Mutating a nanobody against a Lachnospiraceae acetyltransferase

The target is a GNAT family acetyltransferase from Lachnospiraceae, possibly just one domain of the protein.

Target sequence: MIQRDDILSMEFLKKTEFTGSHQGMRYRLESVSREEGKVLLATVWPEPFNFVTTPEEKKQREEFTFDEDGVTDAVAWMNDRLFEDREQWQDSRRNWDQCLHLEV

The binder is a nanobody of 122 residues, with starting sequence: QVQLVESGGGSAQPGGSLRLSCAVSGSISSFANPGWFRQAPGKQRELVARIYSGSGITNYADSVKGRFTISRDNGWNTVYLQSNSLKPEDSAVYYCNVEQRAAGSYEIENYWGQGTQVTVSS

The site is a largely helical, acidic surface running from target D69 to E87, flanked by a strand at E62 to F64 and by the N-terminus. Among its carboxylates lie the hydrophobic A76, W77 and F83. Numbering is sequential along each chain and follows no antibody scheme. All structures and statements about binding here come from computation, not experiment.

At the start, the binder's CDR2 makes much of the contact: R50 forms a salt bridge with target D80, Y52 lies against the helix, and G54 and S55 hydrogen bond to target D73. Binder framework residues Q44 and L47 reach target R86 and E84. Each step mutates the reference, meaning the best design so far, and is compared with it.

Step 1 combines F31→K in CDR1 with I108→A in CDR3. F31 has no steady target contact, and I108 only grazes target T72. Predicted binding is stronger, and both mutations enter the reference. K31 forms a salt bridge with target D69, A108 makes no steady contact, and binder N59 gains a hydrogen bond to target R81. A cation at the edge of an acidic surface is a plausible reason, although the two mutations are not separated.

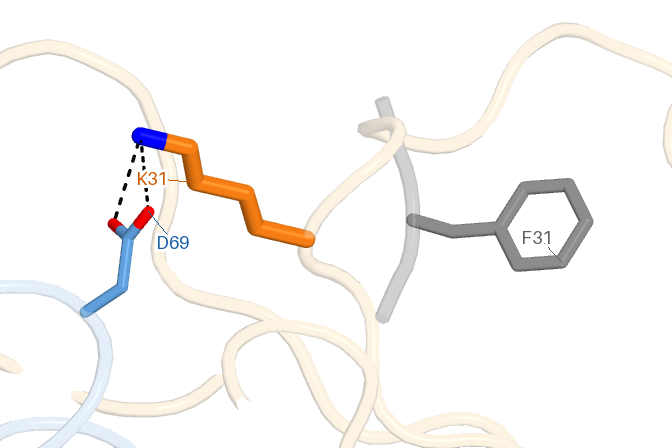
F31→K beside target D69, with the old side chain gray, the new one orange and target residues blue, as in all the close-ups. Throughout, dashed lines are the polar contacts of just the one model drawn; the text goes by what most predictions agree on, which may be fewer bonds.

Step 2 makes Y52→D in CDR2 and Y106→F in CDR3. Y52 packs against target D73, A76, W77 and D80 and hydrogen bonds to D80, while Y106 rests on target D5. Predicted binding is far weaker, and the reference stays. The variant has no reliable placement on the target. Aspartate at 52 would remove a broad ring and put negative charge between carboxylates, which makes it the likelier culprit.

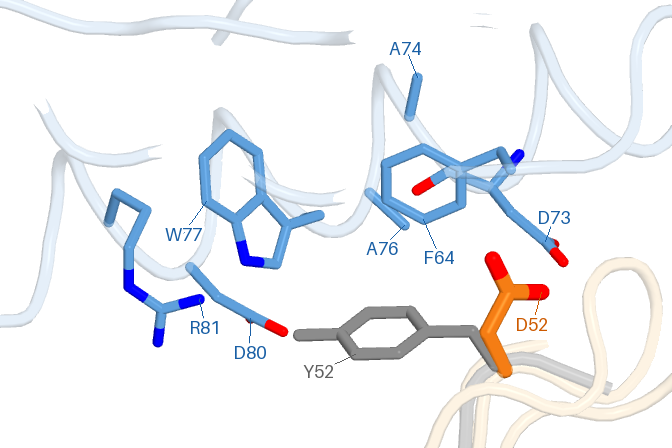
Y52→D laid onto the earlier pose, near target D73, A76, W77 and D80.

Step 3 tries K31→N and N33→Y in CDR1, along with Y52→R. K31 holds the salt bridge to target D69, N33 brushes target D73 and A76, and Y52 covers the helix. The set is computed to be strongly unfavorable and is dropped. Again no trustworthy pose emerges. Arginine suits the local charge but may be a poor substitute for the ring, and the lost lysine or added bulk at 33 could matter as well.

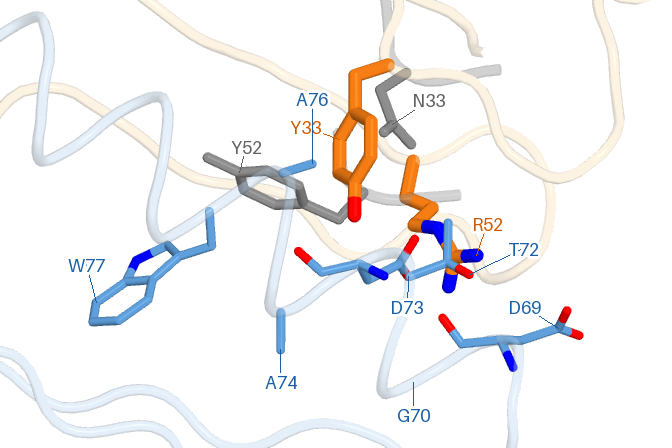
Y52→R and N33→Y laid onto the earlier pose, near target D69, D73, A76 and W77.

Step 4 brings N33→L together with two CDR2 mutations, S53→R and I57→V. N33 and S53 lightly touch target D73, N33 also brushes A76, and I57 packs on the target strand at E62 and F64. Predicted binding is much weaker, so none is kept. With no dependable pose, the cause is open. Larger residues at 33 and 53 might crowd the helix, and valine might fall short of the strand.

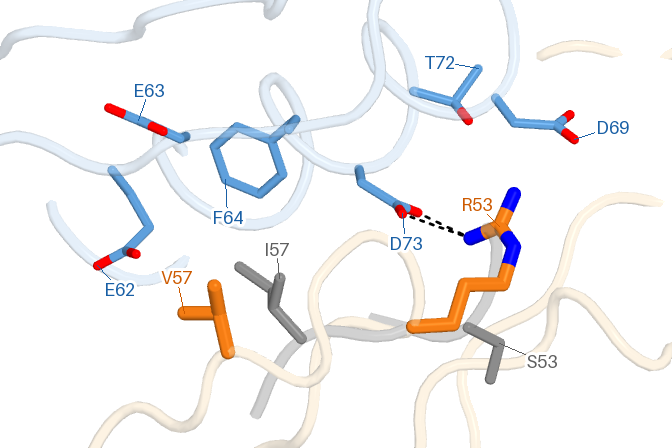
I57→V and S53→R, with target E62, F64, D69 and D73.

Step 5 pairs K31→I with A103→E in CDR3. K31 is the partner of target D69, and A103 has no steady contact. The pair is computed to be unfavorable and is set aside. The variant cannot be placed with confidence. Both mutations make the binder more negative, which probably suits this acidic site poorly, and isoleucine cannot form the salt bridge.

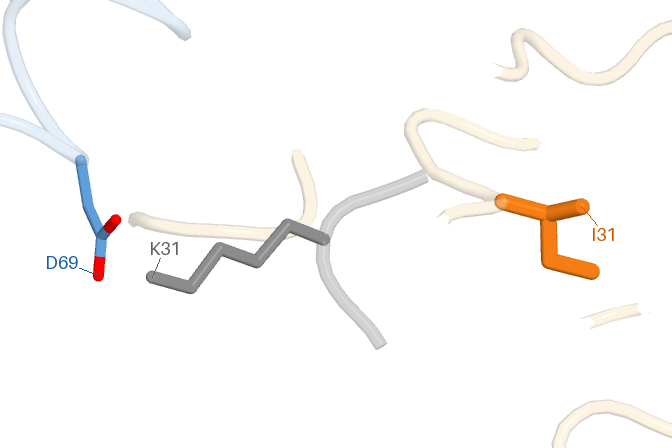
K31→I laid onto the earlier pose, beside target D69.

Step 6 is the single mutation N110→Y, at a CDR3 position with no steady target contact. Predicted binding is stronger, and Y110 is carried forward. The tyrosine packs on target M1 and F83 and hydrogen bonds to the D80 side chain and the backbone of N79 and D80. Binder F37 and R45 also settle against F83, while some packing by binder L47 and R50 and the bond from N59 to target R81 are lost. Tyrosine seems to fit because its ring covers hydrophobic surface while its hydroxyl serves the polar groups next door.

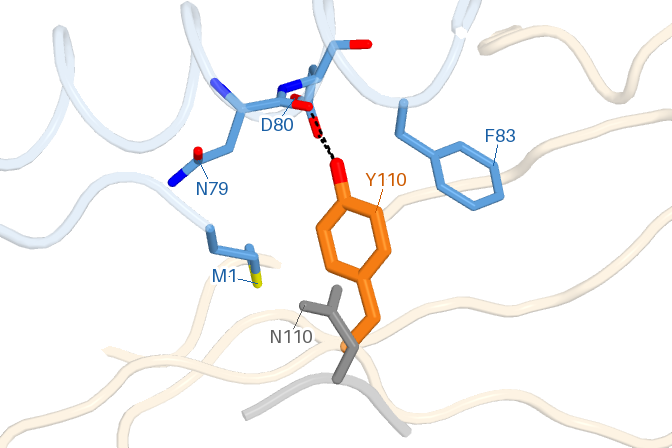
N110→Y, with target M1, N79, D80 and F83.

Step 7 tests G54→N alone. The glycine hydrogen bonds to target D73 through its backbone. Predicted binding is weaker, and glycine stays. N54 keeps that bond, adds a side-chain bond to D73 and packs on target D69 and D73, but binder R45 and E46 lose their packing on target F83 and E84. The new local contacts do not explain the result. Perhaps this turn needs the backbone freedom or small size of glycine.

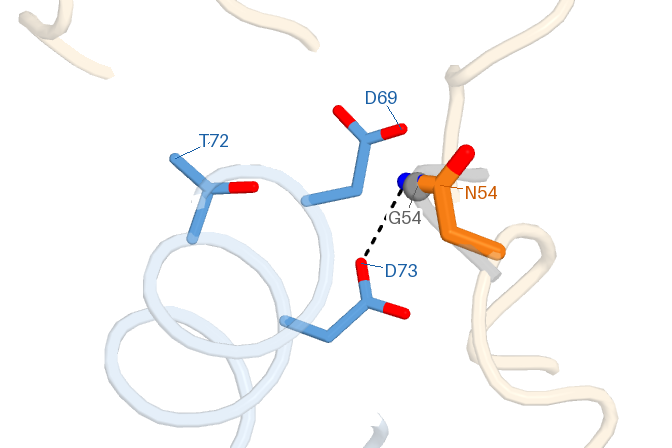
G54→N, with target D69, T72 and D73.

Step 8 makes N33→S, where the asparagine just reaches target A76. Predicted binding is essentially unchanged, and the reference keeps N33. Serine has no steady contact. Elsewhere binder R50 packs on target D80, and binder E99 packs on target A76 while coming close to the like charge of D80. The asparagine side chain apparently contributes little.

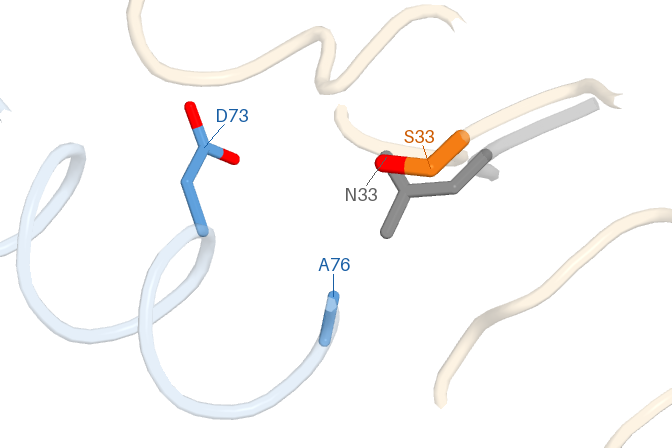
N33→S, with target D73 and A76.

Step 9 combines S55→Y in CDR2 with Y106→S and E109→W in CDR3. S55 bonds to target D73 through both backbone and side chain, while Y106 and E109 skim target Q3 and M1, respectively. The combination is computed to be unfavorable and is not kept. Y55 packs on target T65 and retains only the backbone bond to D73. S106 hydrogen bonds to target D5, and W109 still hardly reaches M1. The large rings may add bulk for little return, but no single mutation can be blamed.

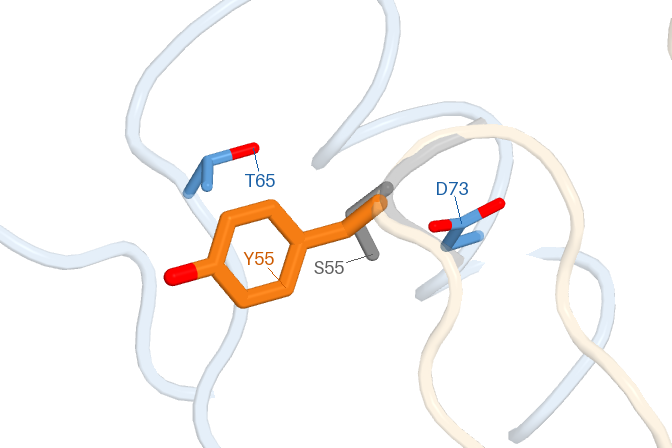
S55→Y, with target T65 and D73.

Step 10 makes S55→A, plus E99→Q and E109→D in CDR3. S55 is bonded to target D73, E99 lightly touches target M1 and A76, and E109 brushes M1. This set is computed to be favorable, and all three join the reference. A55 keeps the backbone bond to D73, and D109 has no steady contact. Q99 packs on target A76 and hydrogen bonds to its backbone and to D80, though a few contacts elsewhere lapse. Replacing an acid near D80 with an amide that can donate to it is an attractive explanation, but that change is not isolated.

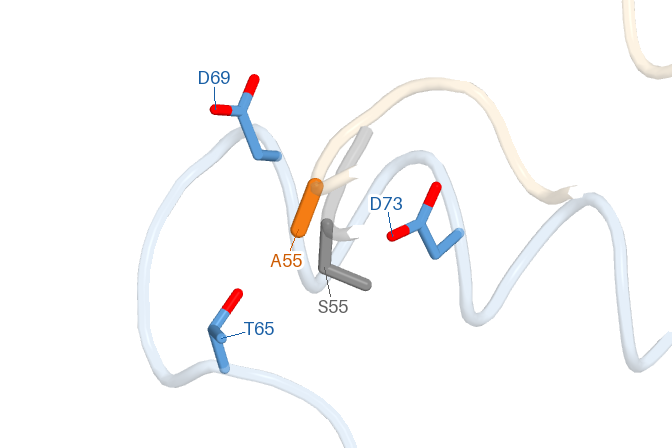
S55→A, with target T65, D69 and D73.

Step 11 joins G54→Y and G56→A in CDR2 with Y110→N. G54 makes its backbone bond to target D73, G56 grazes the same residue, and Y110 packs on target M1 and F83 and bonds to D80. Predicted binding is far weaker, and the reference stands. No credible pose is found. The variant both replaces glycine 54 and removes tyrosine 110, and steps 6 and 7 suggest that each carries a cost.

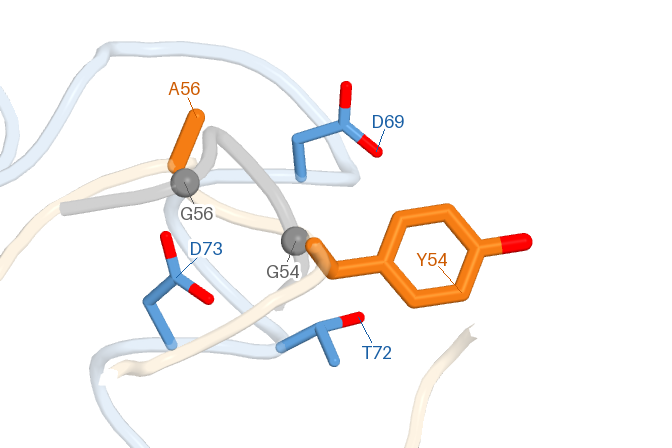
G54→Y and G56→A laid onto the earlier pose, near target D69, T72 and D73.

Step 12 tries G54→T with Y106→F. G54 bonds to target D73, and Y106 at this stage packs on target M1 and H22. Predicted binding is weaker, so neither is adopted. The pose shifts: T54 keeps the backbone bond and packs on target D69, while F106 lies against target R4 and E68. Binder L47 loses its backbone bond to target E84, and binder Q44 switches from target E87 to R86. The result fits a preference for glycine at 54, though F106 may share responsibility.

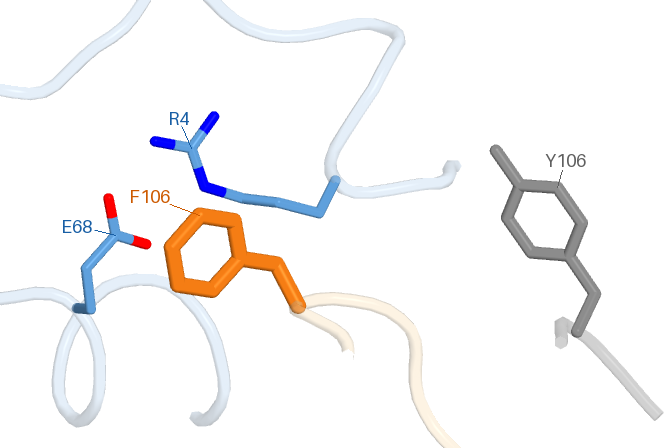
Y106→F, with target R4 and E68.

Step 13 changes only S53→G, at a residue in slight contact with target D73. The mutation is computed to be strongly unfavorable, and serine is retained. Glycine touches D73 just as lightly, so direct contacts do not account for the effect. The binder shifts, gaining some packing through CDR1 and CDR2 but losing that of F37 on target F83 and the bond from Q44 to target E87. Serine may help hold CDR2 in shape, and another glycine beside G54 and G56 could leave the loop too flexible.

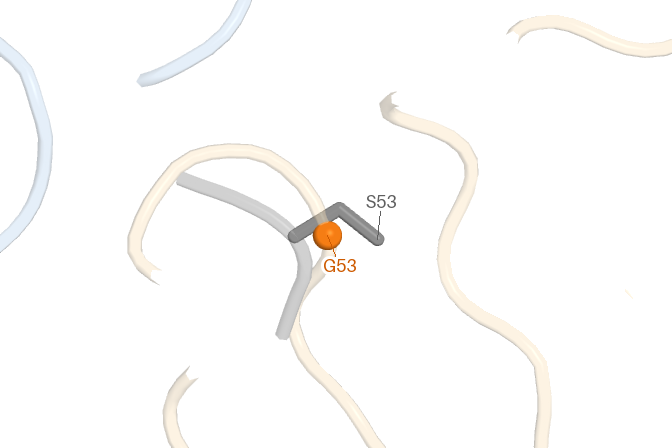
S53→G, with no target residue near enough to be drawn.

Step 14 tests Y106→I by itself, replacing the ring that lies on target M1 and H22. Predicted binding is about the same, and the reference is left as it is. I106 makes no steady contact, which suggests that the tyrosine's packing is worth little.

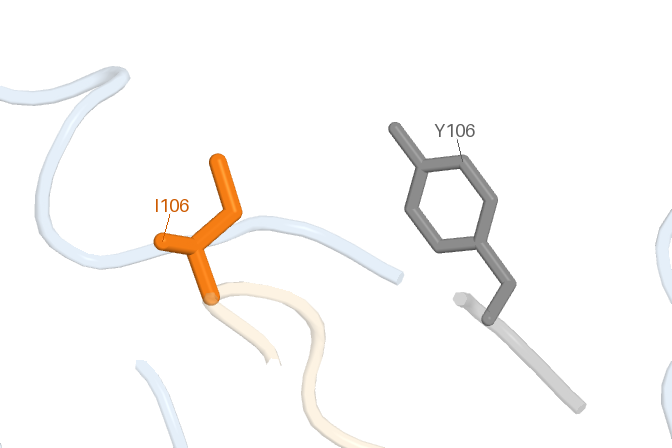
Y106→I, with no target residue near enough to be drawn.

Step 15 returns three positions to their starting residues: A55→S, D109→E and Y110→N. A55 has a backbone bond to target D73, D109 has no steady contact, and Y110 engages target M1, D80 and F83. The reversion is computed to be unfavorable and is discarded. S55 adds contacts with target F64, T65 and D73, but neither E109 nor N110 holds the target steadily. The pose moves, and binder Q44, L47 and Q99 lose hydrogen bonds. Given step 6, the missing tyrosine is the most likely cause.

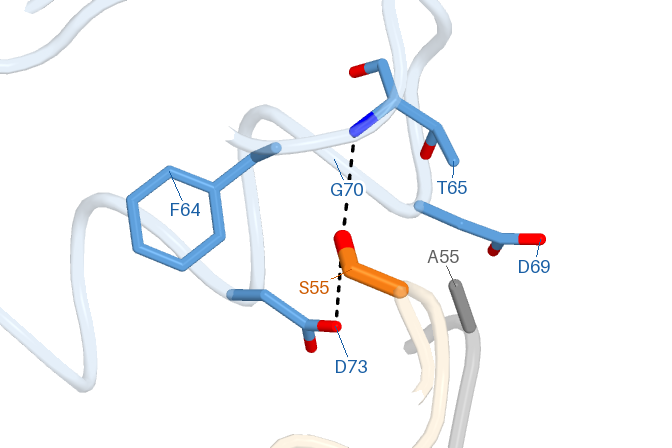
A55→S, with target F64, T65 and D73.

Step 16 combines N33→S, Y106→I and, in CDR3, E107→Y. N33 brushes target A76, Y106 packs on target M1 and H22, and E107 has no steady contact. Predicted binding is stronger, and the variant becomes the reference. Y107 packs on target Q3, while S33 and I106 only skim A76 and Q3, respectively. Binder R45, R50 and Q99 gain packing on target F83, D80 and M1. Since the mutations at 33 and 106 were each neutral alone, Y107 probably matters most, by adding a ring and removing an acid, although a joint effect is possible.

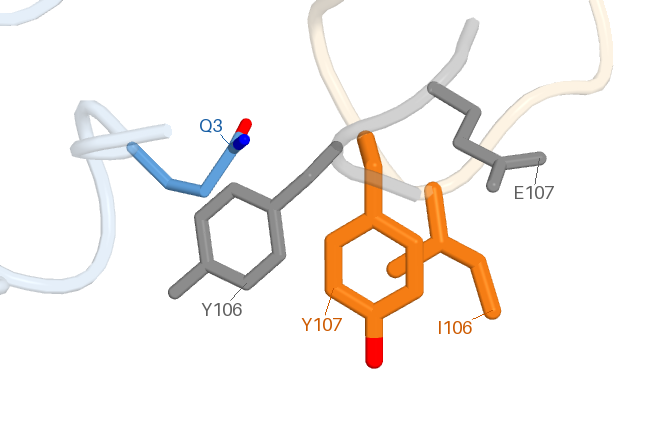
Y106→I and E107→Y, with target Q3.

The design from step 16 is the best overall. It carries F31→K, N33→S, S55→A, E99→Q, Y106→I, E107→Y, I108→A, E109→D and N110→Y. Its predicted binding is far stronger than that of the starting design, and its modelled interface is of moderate confidence.

Final sequence: QVQLVESGGGSAQPGGSLRLSCAVSGSISSKASPGWFRQAPGKQRELVARIYSGAGITNYADSVKGRFTISRDNGWNTVYLQSNSLKPEDSAVYYCNVQQRAAGSIYADYYWGQGTQVTVSS

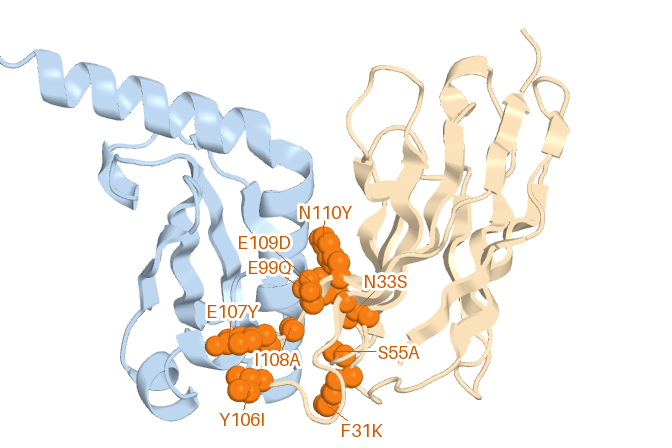
The whole final complex, with the target pale blue, the binder pale orange and the side chains that differ from the start as orange spheres.

The predictions favor a binder that meets this target's carboxylates with cations and hydrogen-bond donors, and covers the hydrophobic patches between them with rings. Target D80 is the hub, engaged by binder R50, Y52, Q99 and Y110. Target F83 is covered by binder F37, R45, Y110 and W112. Tyrosine at binder position 110 has the clearest support, because it is tested alone. Tyrosine at 52 over target A76 and W77, lysine at 31 facing target D69, a neutral amide at 99 and tyrosine at 107 against target Q3 are supported by steps with several mutations.

Near target D73, the predictions favor a compact CDR2 that bonds through its backbone, with serine at 53, glycine at 54 and a small residue at 55. Binder position 33 tolerates serine, and 106 does not need a ring. They argue against adding acids to the binder, giving up the tyrosines at 52 and 110, and enlarging or loosening the CDR2 turn, even when the change brings new local contacts.